Client: The target is the PITH domain-containing protein ZK353.9 from Caenorhabditis elegans.

Target sequence: MCSHGHSHNCAAEHIPEVPGDDVYRYDMVSYIDMEKVTTLNESVDGAGKKVFKVMEKRDDRLEYVESDCDHELLFNIPFTGHVRLTGLSIIGDEDGSHPAKIRLFKDREAMSFDDCSIEADQEIDLKQDPQGLVDYPLKASKFGNIHNLSILVDANFGEDETKIYYIGLRGEFQHEFRQRIAIATYESRAQLKDHKNEIPDAVAKGLF

Starting minibinder: SWMRANFQPPLLAALERFMRKNAELFLGGGSDAEQDAALRRFLEKLRERFRSRPLLRIPQPSAAQRRIMIREIREALRQQ

The two are predicted to dock like this:
């Protein structure tokens, strides 16, 4: 939290060029395709997607995910278009269950744990942050134009399970997928079924 | 015990959590069939989670061996 005193140092050393009143425009949760979010090794089915909340609800402790078979969790987070990601926050408890290290992978279709042996696009060592005060900068060269983010939690602070209440992504929405091409393809095939909620083969395969 | 003889240490930790989270099912809240289904689902989740870990072998118990495991689970939970 920035101080409004006579200090010029806000909490972030690389303060984003975000207008003060418009900070919520950089919250990326509304651009996540929630129906397609998957979380591997979650103890309760569907709990992992519930940690992607609006920033105003980050202190809610009723919605959380815990890991199941061991301490690792893998989130696959598709967006509804192309995005630029600039920051990440994670809220856990101030104990051993808090995530300690994450690896980020861009633009990978539905990763499994087997797929995580590849070189990550970024690795971040986390601090215990029960109040969500730390914003971890993401590498602009890696996350400037992506449509999918995978987050592997591969270490915690010493518990058998990992517990997370909130994952916040900050950035900007760039543009929608190339819908004009998809529309023309459907029209040449005589119907527009795709707009009702099904992913056309070309769109699904072309983006992953 | 069969479980200790066949589960490597990382899997024992997962098994302990499974037993704790399903204690009511095993201590009288569920039928034999429901207990076996829960155990089979747990083993399937372990196999999926650790598929690419070649030094970590997931047990594949027969139906008879699963009945032994269920008995051991019940006994372990009753001693708590």
């Amino acid at each position: 939290m920035c101080s409004h005193g006579h200090s010029h140092n806000c909490a972030a050393e690389h303060i984003p060029e975000v207008p003060g009143d418009d900070v919520y425009r950089y919250d990326m949760v509304s651009y996540i395709d929630m129906e397609k979010v998957t979380t591997l090794n979650e103890s309760v089915d569907g709990a992992g997607k519930k940690v992607f909340k609006v920033m105003e609800k980050r202190d809610d402790r009723l919605e959380y995910v815990e890991s199941d078979c061991d301490h690792e969790l893998l989130f696959n987070i598709p967006f509804t278009g192309h995005v630029r990601l600039t920051g990440l926050s994670i809220i856990g408890d101030e104990d051993g269950s808090h995530p300690a290290k994450i690896r980020l992978f861009k633009d990978r279709e539905a990763m499994s744990f087997d797929d995580c042996s590849i070189e990550a696009d970024q690795e971040i060592d986390l601090k215990q942050d029960p109040q969500g005060l730390v914003d971890y900068p993401l590498k602009a060269s890696k996350f400037g134009n992506i449509h999918n983010l995978s987050i592997l939690v591969d270490a915690n602070f010493g518990e058998d399970e990992t517990k997370i209440y909130y994952i916040g992504l900050r950035g900007e929405f760039q543009h929608e997928f190339r819908q004009r091409i998809a529309i023309a393809t459907y029209e040449s095939r005589a119907q527009l079924k795709d707009h009702k909620n099904e992913i056309p083969d070309a769109v699904a395969k072309g983006l992953f | 015990s069969w479980m200790r003889a066949n589960f490597q240490p990382p899997l024992l930790a997962a098994l302990e959590r499974f037993m704790r989270k399903n204690a009511e099912l095993f201590l009288g809240g569920g039928s034999d069939a429901e207990q076996d289904a829960a155990l089979r689902r747990f083993l399937e989740k372990l196999r999926e989670r650790f598929r690419s870990r070649p030094l970590l072998r997931i047990p594949q118990p027969s139906a008879a061996q699963r009945r032994i495991m269920i008995r051991e689970i019940r006994e372990a939970l009753r001693q708590q």

Consultant: Every structure and binding effect discussed here is computed rather than measured.

Client: The first candidate combines K21→H in the binder's second helix, R49→V and F50→H in its third, and R51→H in the following loop. What happens?

Consultant: Computed binding goes down sharply, so the start remains the incumbent. In the start, binder R49 forms salt bridges with target D70 and E72 and lies against N41, C69 and F113. Binder K21 hydrogen-bonds to target S43, F50 touches target C69 and D70, and R51 pairs with target D114. The candidate has no reliable bound arrangement. Removing positive charges from beside an acidic surface is a plausible cause, but no single replacement can be blamed.

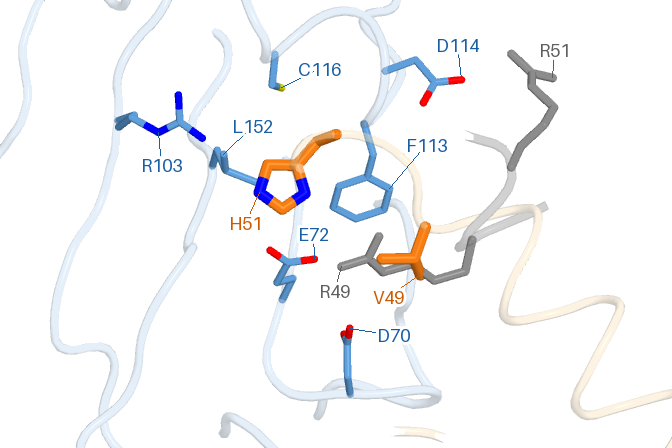
R49→V and R51→H, with old side chains gray, new ones orange and target residues blue, including D70, E72, F113 and D114. Each close-up shows one of several predicted models, with close polar atoms joined by dashes; some don't hold up in repeat predictions, and the text doesn't count them.

Client: What about W2→F, M19→Y, D36→E and S62→T together?

Consultant: They are predicted to be harmless, but bring no gain and are not kept. These positions, spread over the first three helices and a loop, make no lasting target contact before or after.

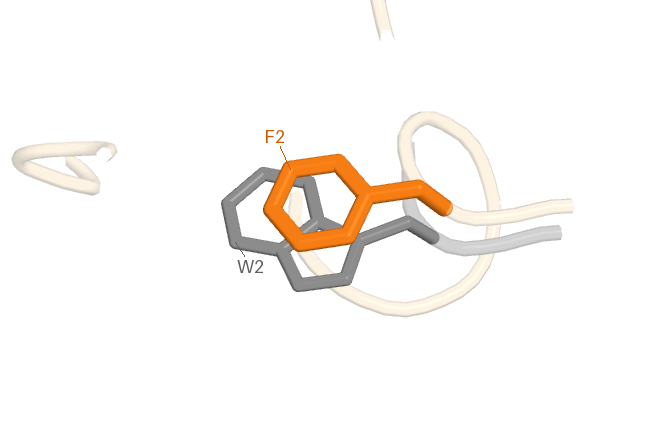
W2→F, with no target residue near enough to draw.

Client: And R17→L, in the second helix?

Consultant: This candidate is predicted to bind slightly more tightly and becomes the incumbent. The arginine forms a salt bridge with target D160, touches E161 and hydrogen-bonds to the C69 backbone. Leucine simply rests against D160 and E161. Meanwhile, binder R20 takes up a bridge to target D160, and binder F50 loses its packing. Position 17 may therefore need no charge when a neighbour can supply it.

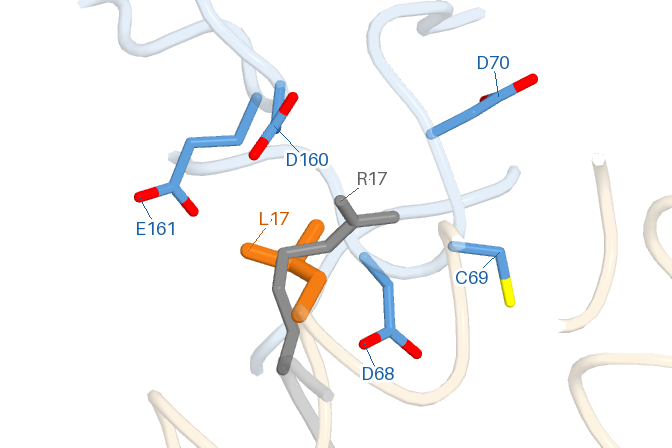
R17→L beside target C69, D160 and E161.

Client: How does K45→R, in the third helix, fare?

Consultant: Computed binding stays level, and the incumbent stands. Both side chains form salt bridges with target D45 and D68, which suggests that either positive group serves.

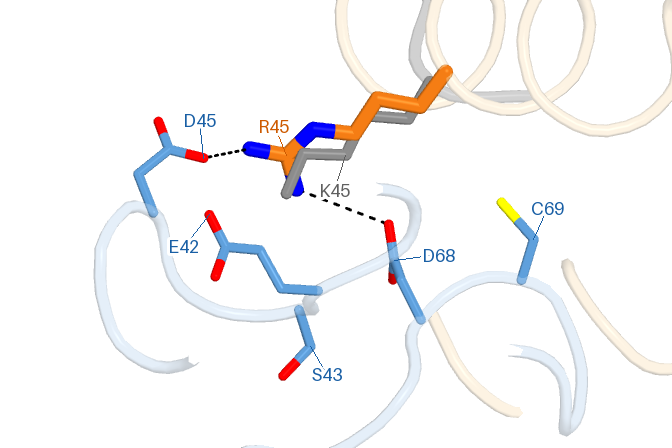
Binder K45→R near target D45 and D68.

Client: What does Q8→D do?

Consultant: Its predicted effect is neutral, so it is left out. Neither residue at this loop position holds a contact with the target.

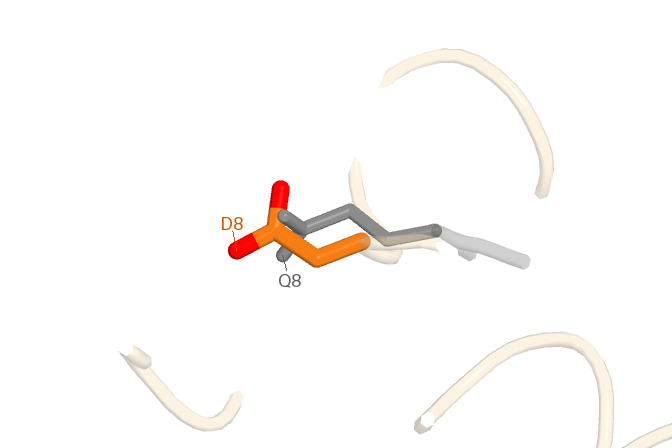
Q8→D, with no target residue in drawing range.

Client: And A14→M, in the second helix?

Consultant: That is predicted to be very harmful, and alanine stays. Binder A14 sits against target C69, whereas the methionine version cannot be placed with confidence. The likely reading is that a methyl group fits where a long side chain does not.

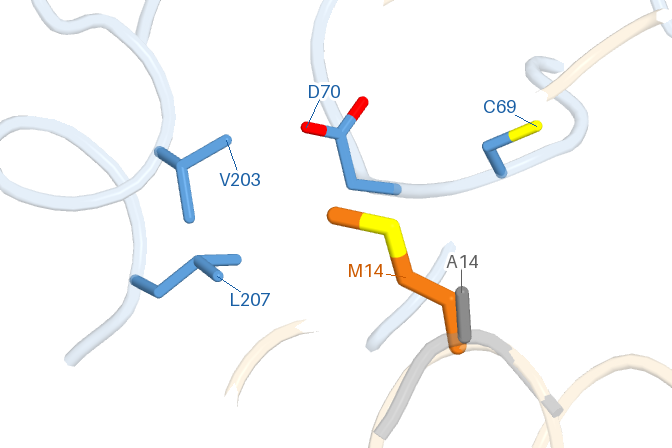
A14→M, with the old binder overlaid on the new pose and target C69, D70, V203 and L207 drawn.

Client: What comes of L17→K?

Consultant: The candidate is predicted to bind more weakly, so leucine remains. In place of leucine's packing against target D160 and E161, lysine forms a salt bridge with E161 and hydrogen-bonds to the target backbone at S67 and D68. Binder F50 and S52 gain contacts too, but the bridge from binder R20 to target D160 disappears. The new polar bonds may not repay that loss and the cost of shedding water.

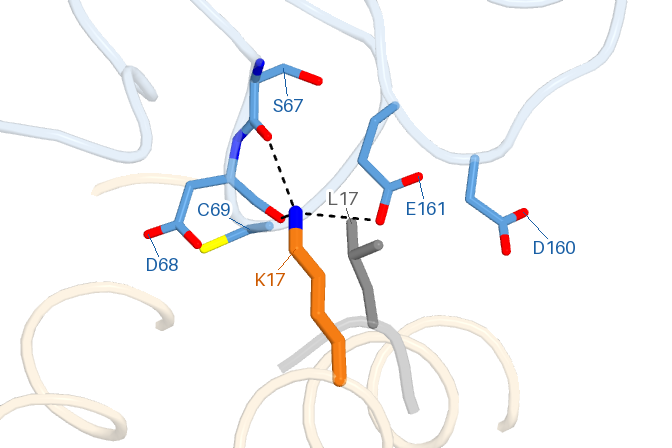
L17→K among target S67, D68, D160 and E161.

Client: How about A14→I?

Consultant: The predicted effect is strongly negative, and the incumbent is retained. Alanine's contact with target C69 gives way to an uncertain placement of the binder. Branched isoleucine fares as poorly as flexible methionine, which points to limited room.

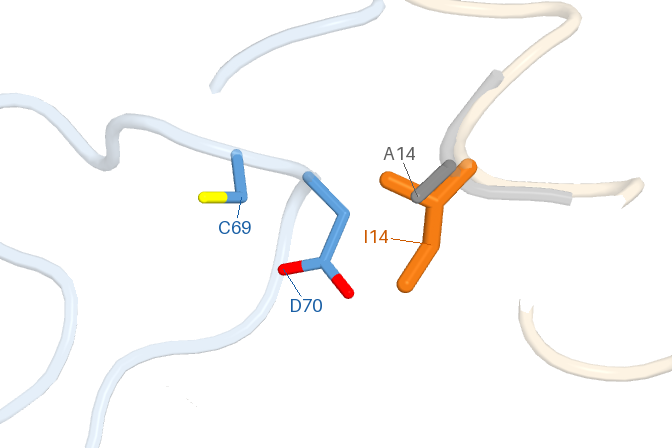
A14→I near target C69 and D70, with the old binder laid over the new pose.

Client: And L17→H?

Consultant: Computed binding goes down steeply, so this is dropped. Leucine lies against target D160 and E161, but histidine yields no dependable complex. A rigid polar ring may suit that spot badly, though there are no contacts to confirm it.

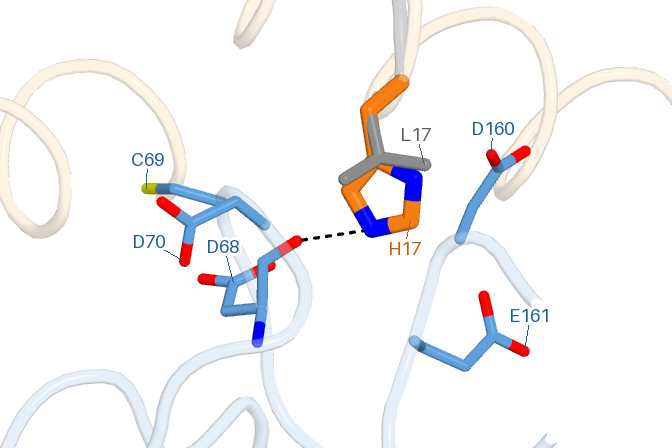
L17→H near target D160 and E161, with the old binder superposed on the new pose.

Client: What happens with K21→N, further along that helix?

Consultant: It is predicted to be harmless, with no advantage, and lysine stays. In the incumbent, K21 forms salt bridges with target D68 and E161 and hydrogen-bonds to the S67 backbone. Asparagine offers just a hydrogen bond to target E161, so the charge here seems dispensable.

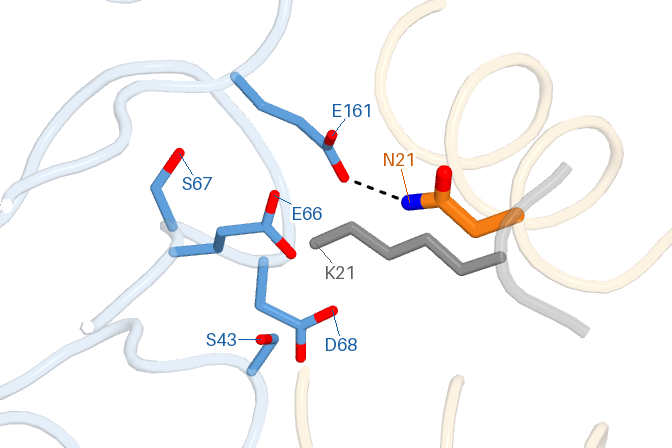
K21→N beside target S67, D68 and E161.

Client: What about S52→G, in the loop after the third helix?

Consultant: Computed binding goes up, making this the incumbent. Serine touches and hydrogen-bonds to target D114, while glycine only grazes it. The contacts do not explain the gain. Perhaps glycine lets the loop adopt a less strained shape.

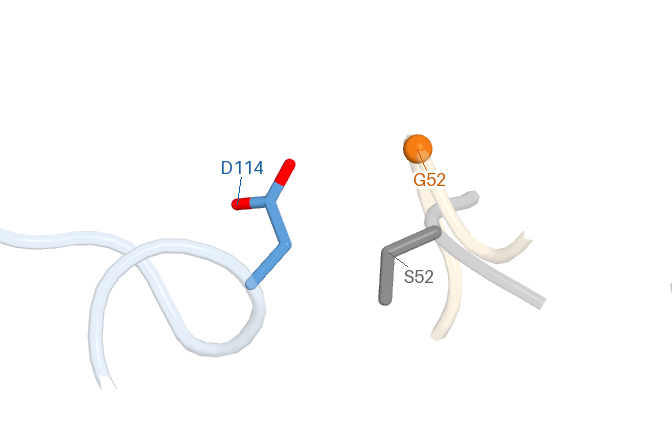
S52→G next to target D114.

Client: The next candidate has M3→I in the first helix, L15→A and R20→K in the second, and K45→R. How does it compare?

Consultant: The predicted effect is slightly positive, and all four are carried forward. Binder R45 keeps lysine's salt bridge to target D68, adds one to target D45 and hydrogen-bonds to the backbone of target E42 and S43. Binder position 20 loses its bridge to target D160, while positions 3 and 15 make no consistent contact either way. It is tempting to credit the arginine, but it was neutral alone in an earlier incumbent, so the gain belongs to the group.

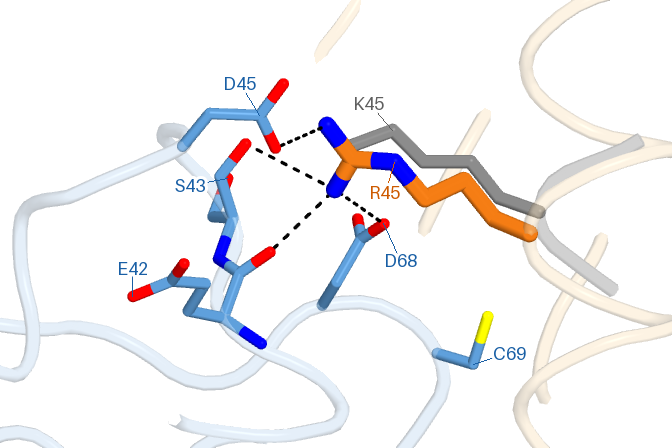
Binder K45→R with target E42, S43, D45 and D68.

Client: And R4→E, L17→R, I58→K and A63→R together?

Consultant: This candidate is predicted to bind far more weakly and is set aside. Like leucine, R17 lies against target D160 and E161, and it adds salt bridges to both and hydrogen bonds to the D68 and C69 backbone. However, binder A14 loses target C69, and binder K21 loses its bonds to the target backbone. The other replacements, in the first helix, a loop and the fourth helix, have no stable contacts before or after. Arginine may displace its neighbours, but it trailed leucine only slightly before, so it cannot be assigned the whole drop.

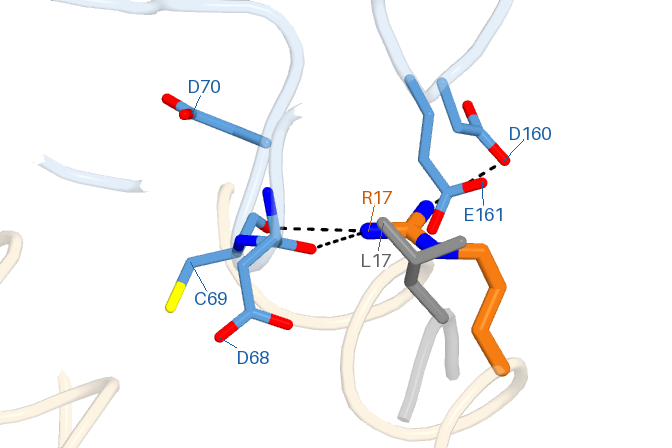
L17→R beside target D68, C69, D160 and E161.

Client: What does R67→Q, in the binder's fourth helix, do?

Consultant: Computed binding is essentially unchanged, as is the incumbent. Neither side chain engages the target steadily.

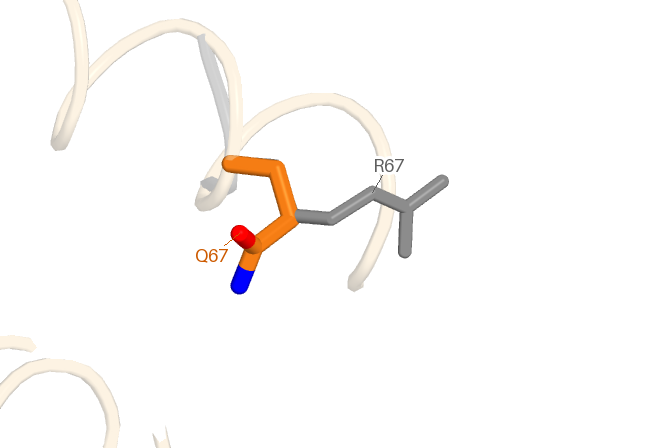
Binder R67→Q, with no target residue close enough to show.

Client: How about K21→N with F50→E, R51→K and G52→K?

Consultant: Together they are predicted to be very harmful, and none is kept. In the incumbent, K21 bonds to target S67, D68 and E161, while F50 only brushes target D70, R51 target S112 and D114, and G52 target D114. The candidate finds no convincing placement. Since K21→N was tolerated alone, suspicion falls on the others. Glutamate could repel target D70, or the loop could miss its glycine, but neither idea is tested separately.

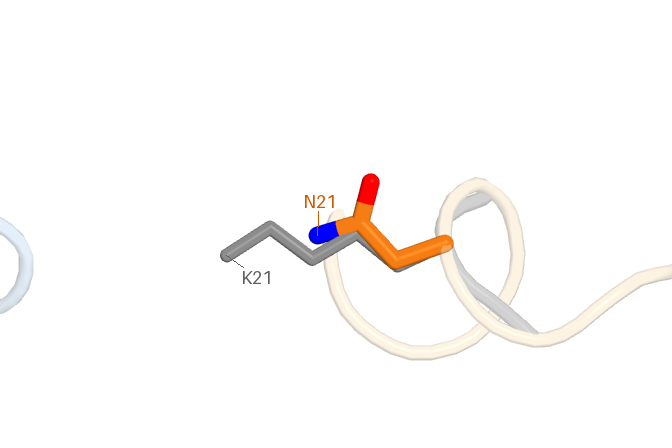
K21→N, with the old binder overlaid on the new pose and no target residue near enough to draw.

Client: And R45→K?

Consultant: The predicted effect is negligible, so arginine stays. Lysine retains the hydrogen bonds to the backbone of target E42 and S43 and the bridge to target D68, giving up the bridge to target D45. Again, the two residues look interchangeable.

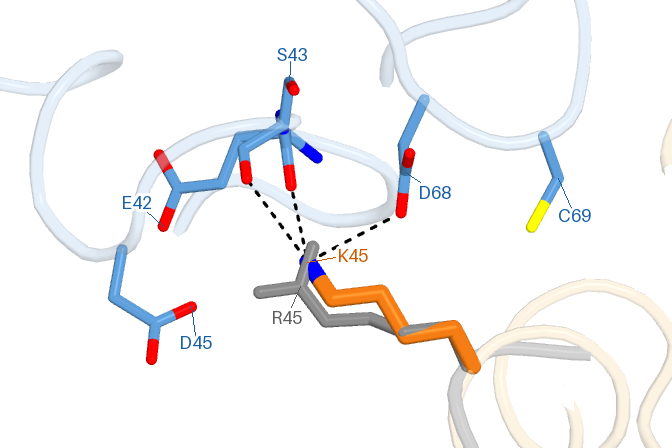
Binder R45→K near target E42, S43, D45 and D68.

Client: Which design comes out best overall?

Consultant: The one carrying M3→I, L15→A, R17→L, R20→K, K45→R and S52→G. It is predicted to bind far more tightly than the start, with moderate confidence in its modelled interface.

Final sequence: SWIRANFQPPLLAAAELFMKKNAELFLGGGSDAEQDAALRRFLERLRERFRGRPLLRIPQPSAAQRRIMIREIREALRQQ

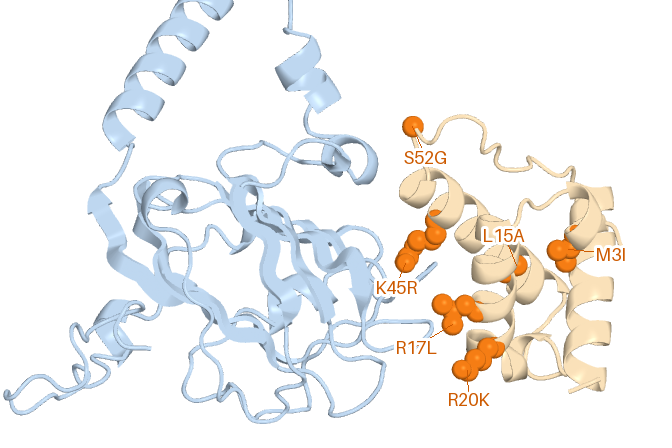
The whole final complex, with the target pale blue, the binder pale orange and side chains that differ from the start as orange spheres.

Client: So what does this target want from a binder?

Consultant: The predictions favor close packing around target C69, with positive side chains facing the surrounding acidic loops. Binder A14, L46 and R49 all meet target C69, and R49 also pairs with target D70 and E72, although L46 is never varied and R49 changes only in a group. Position 14 does best small, and position 17 prefers leucine to arginine, lysine or histidine despite its acidic neighbours. Binder position 45 takes lysine or arginine, position 21 lysine or asparagine, and position 52 does better with glycine than serine.

The predictions argue against bulk at 14, histidine or lysine at 17, and wholesale changes across binder positions 49 to 52. They also caution against choosing a side chain merely because it adds salt bridges or hydrogen bonds.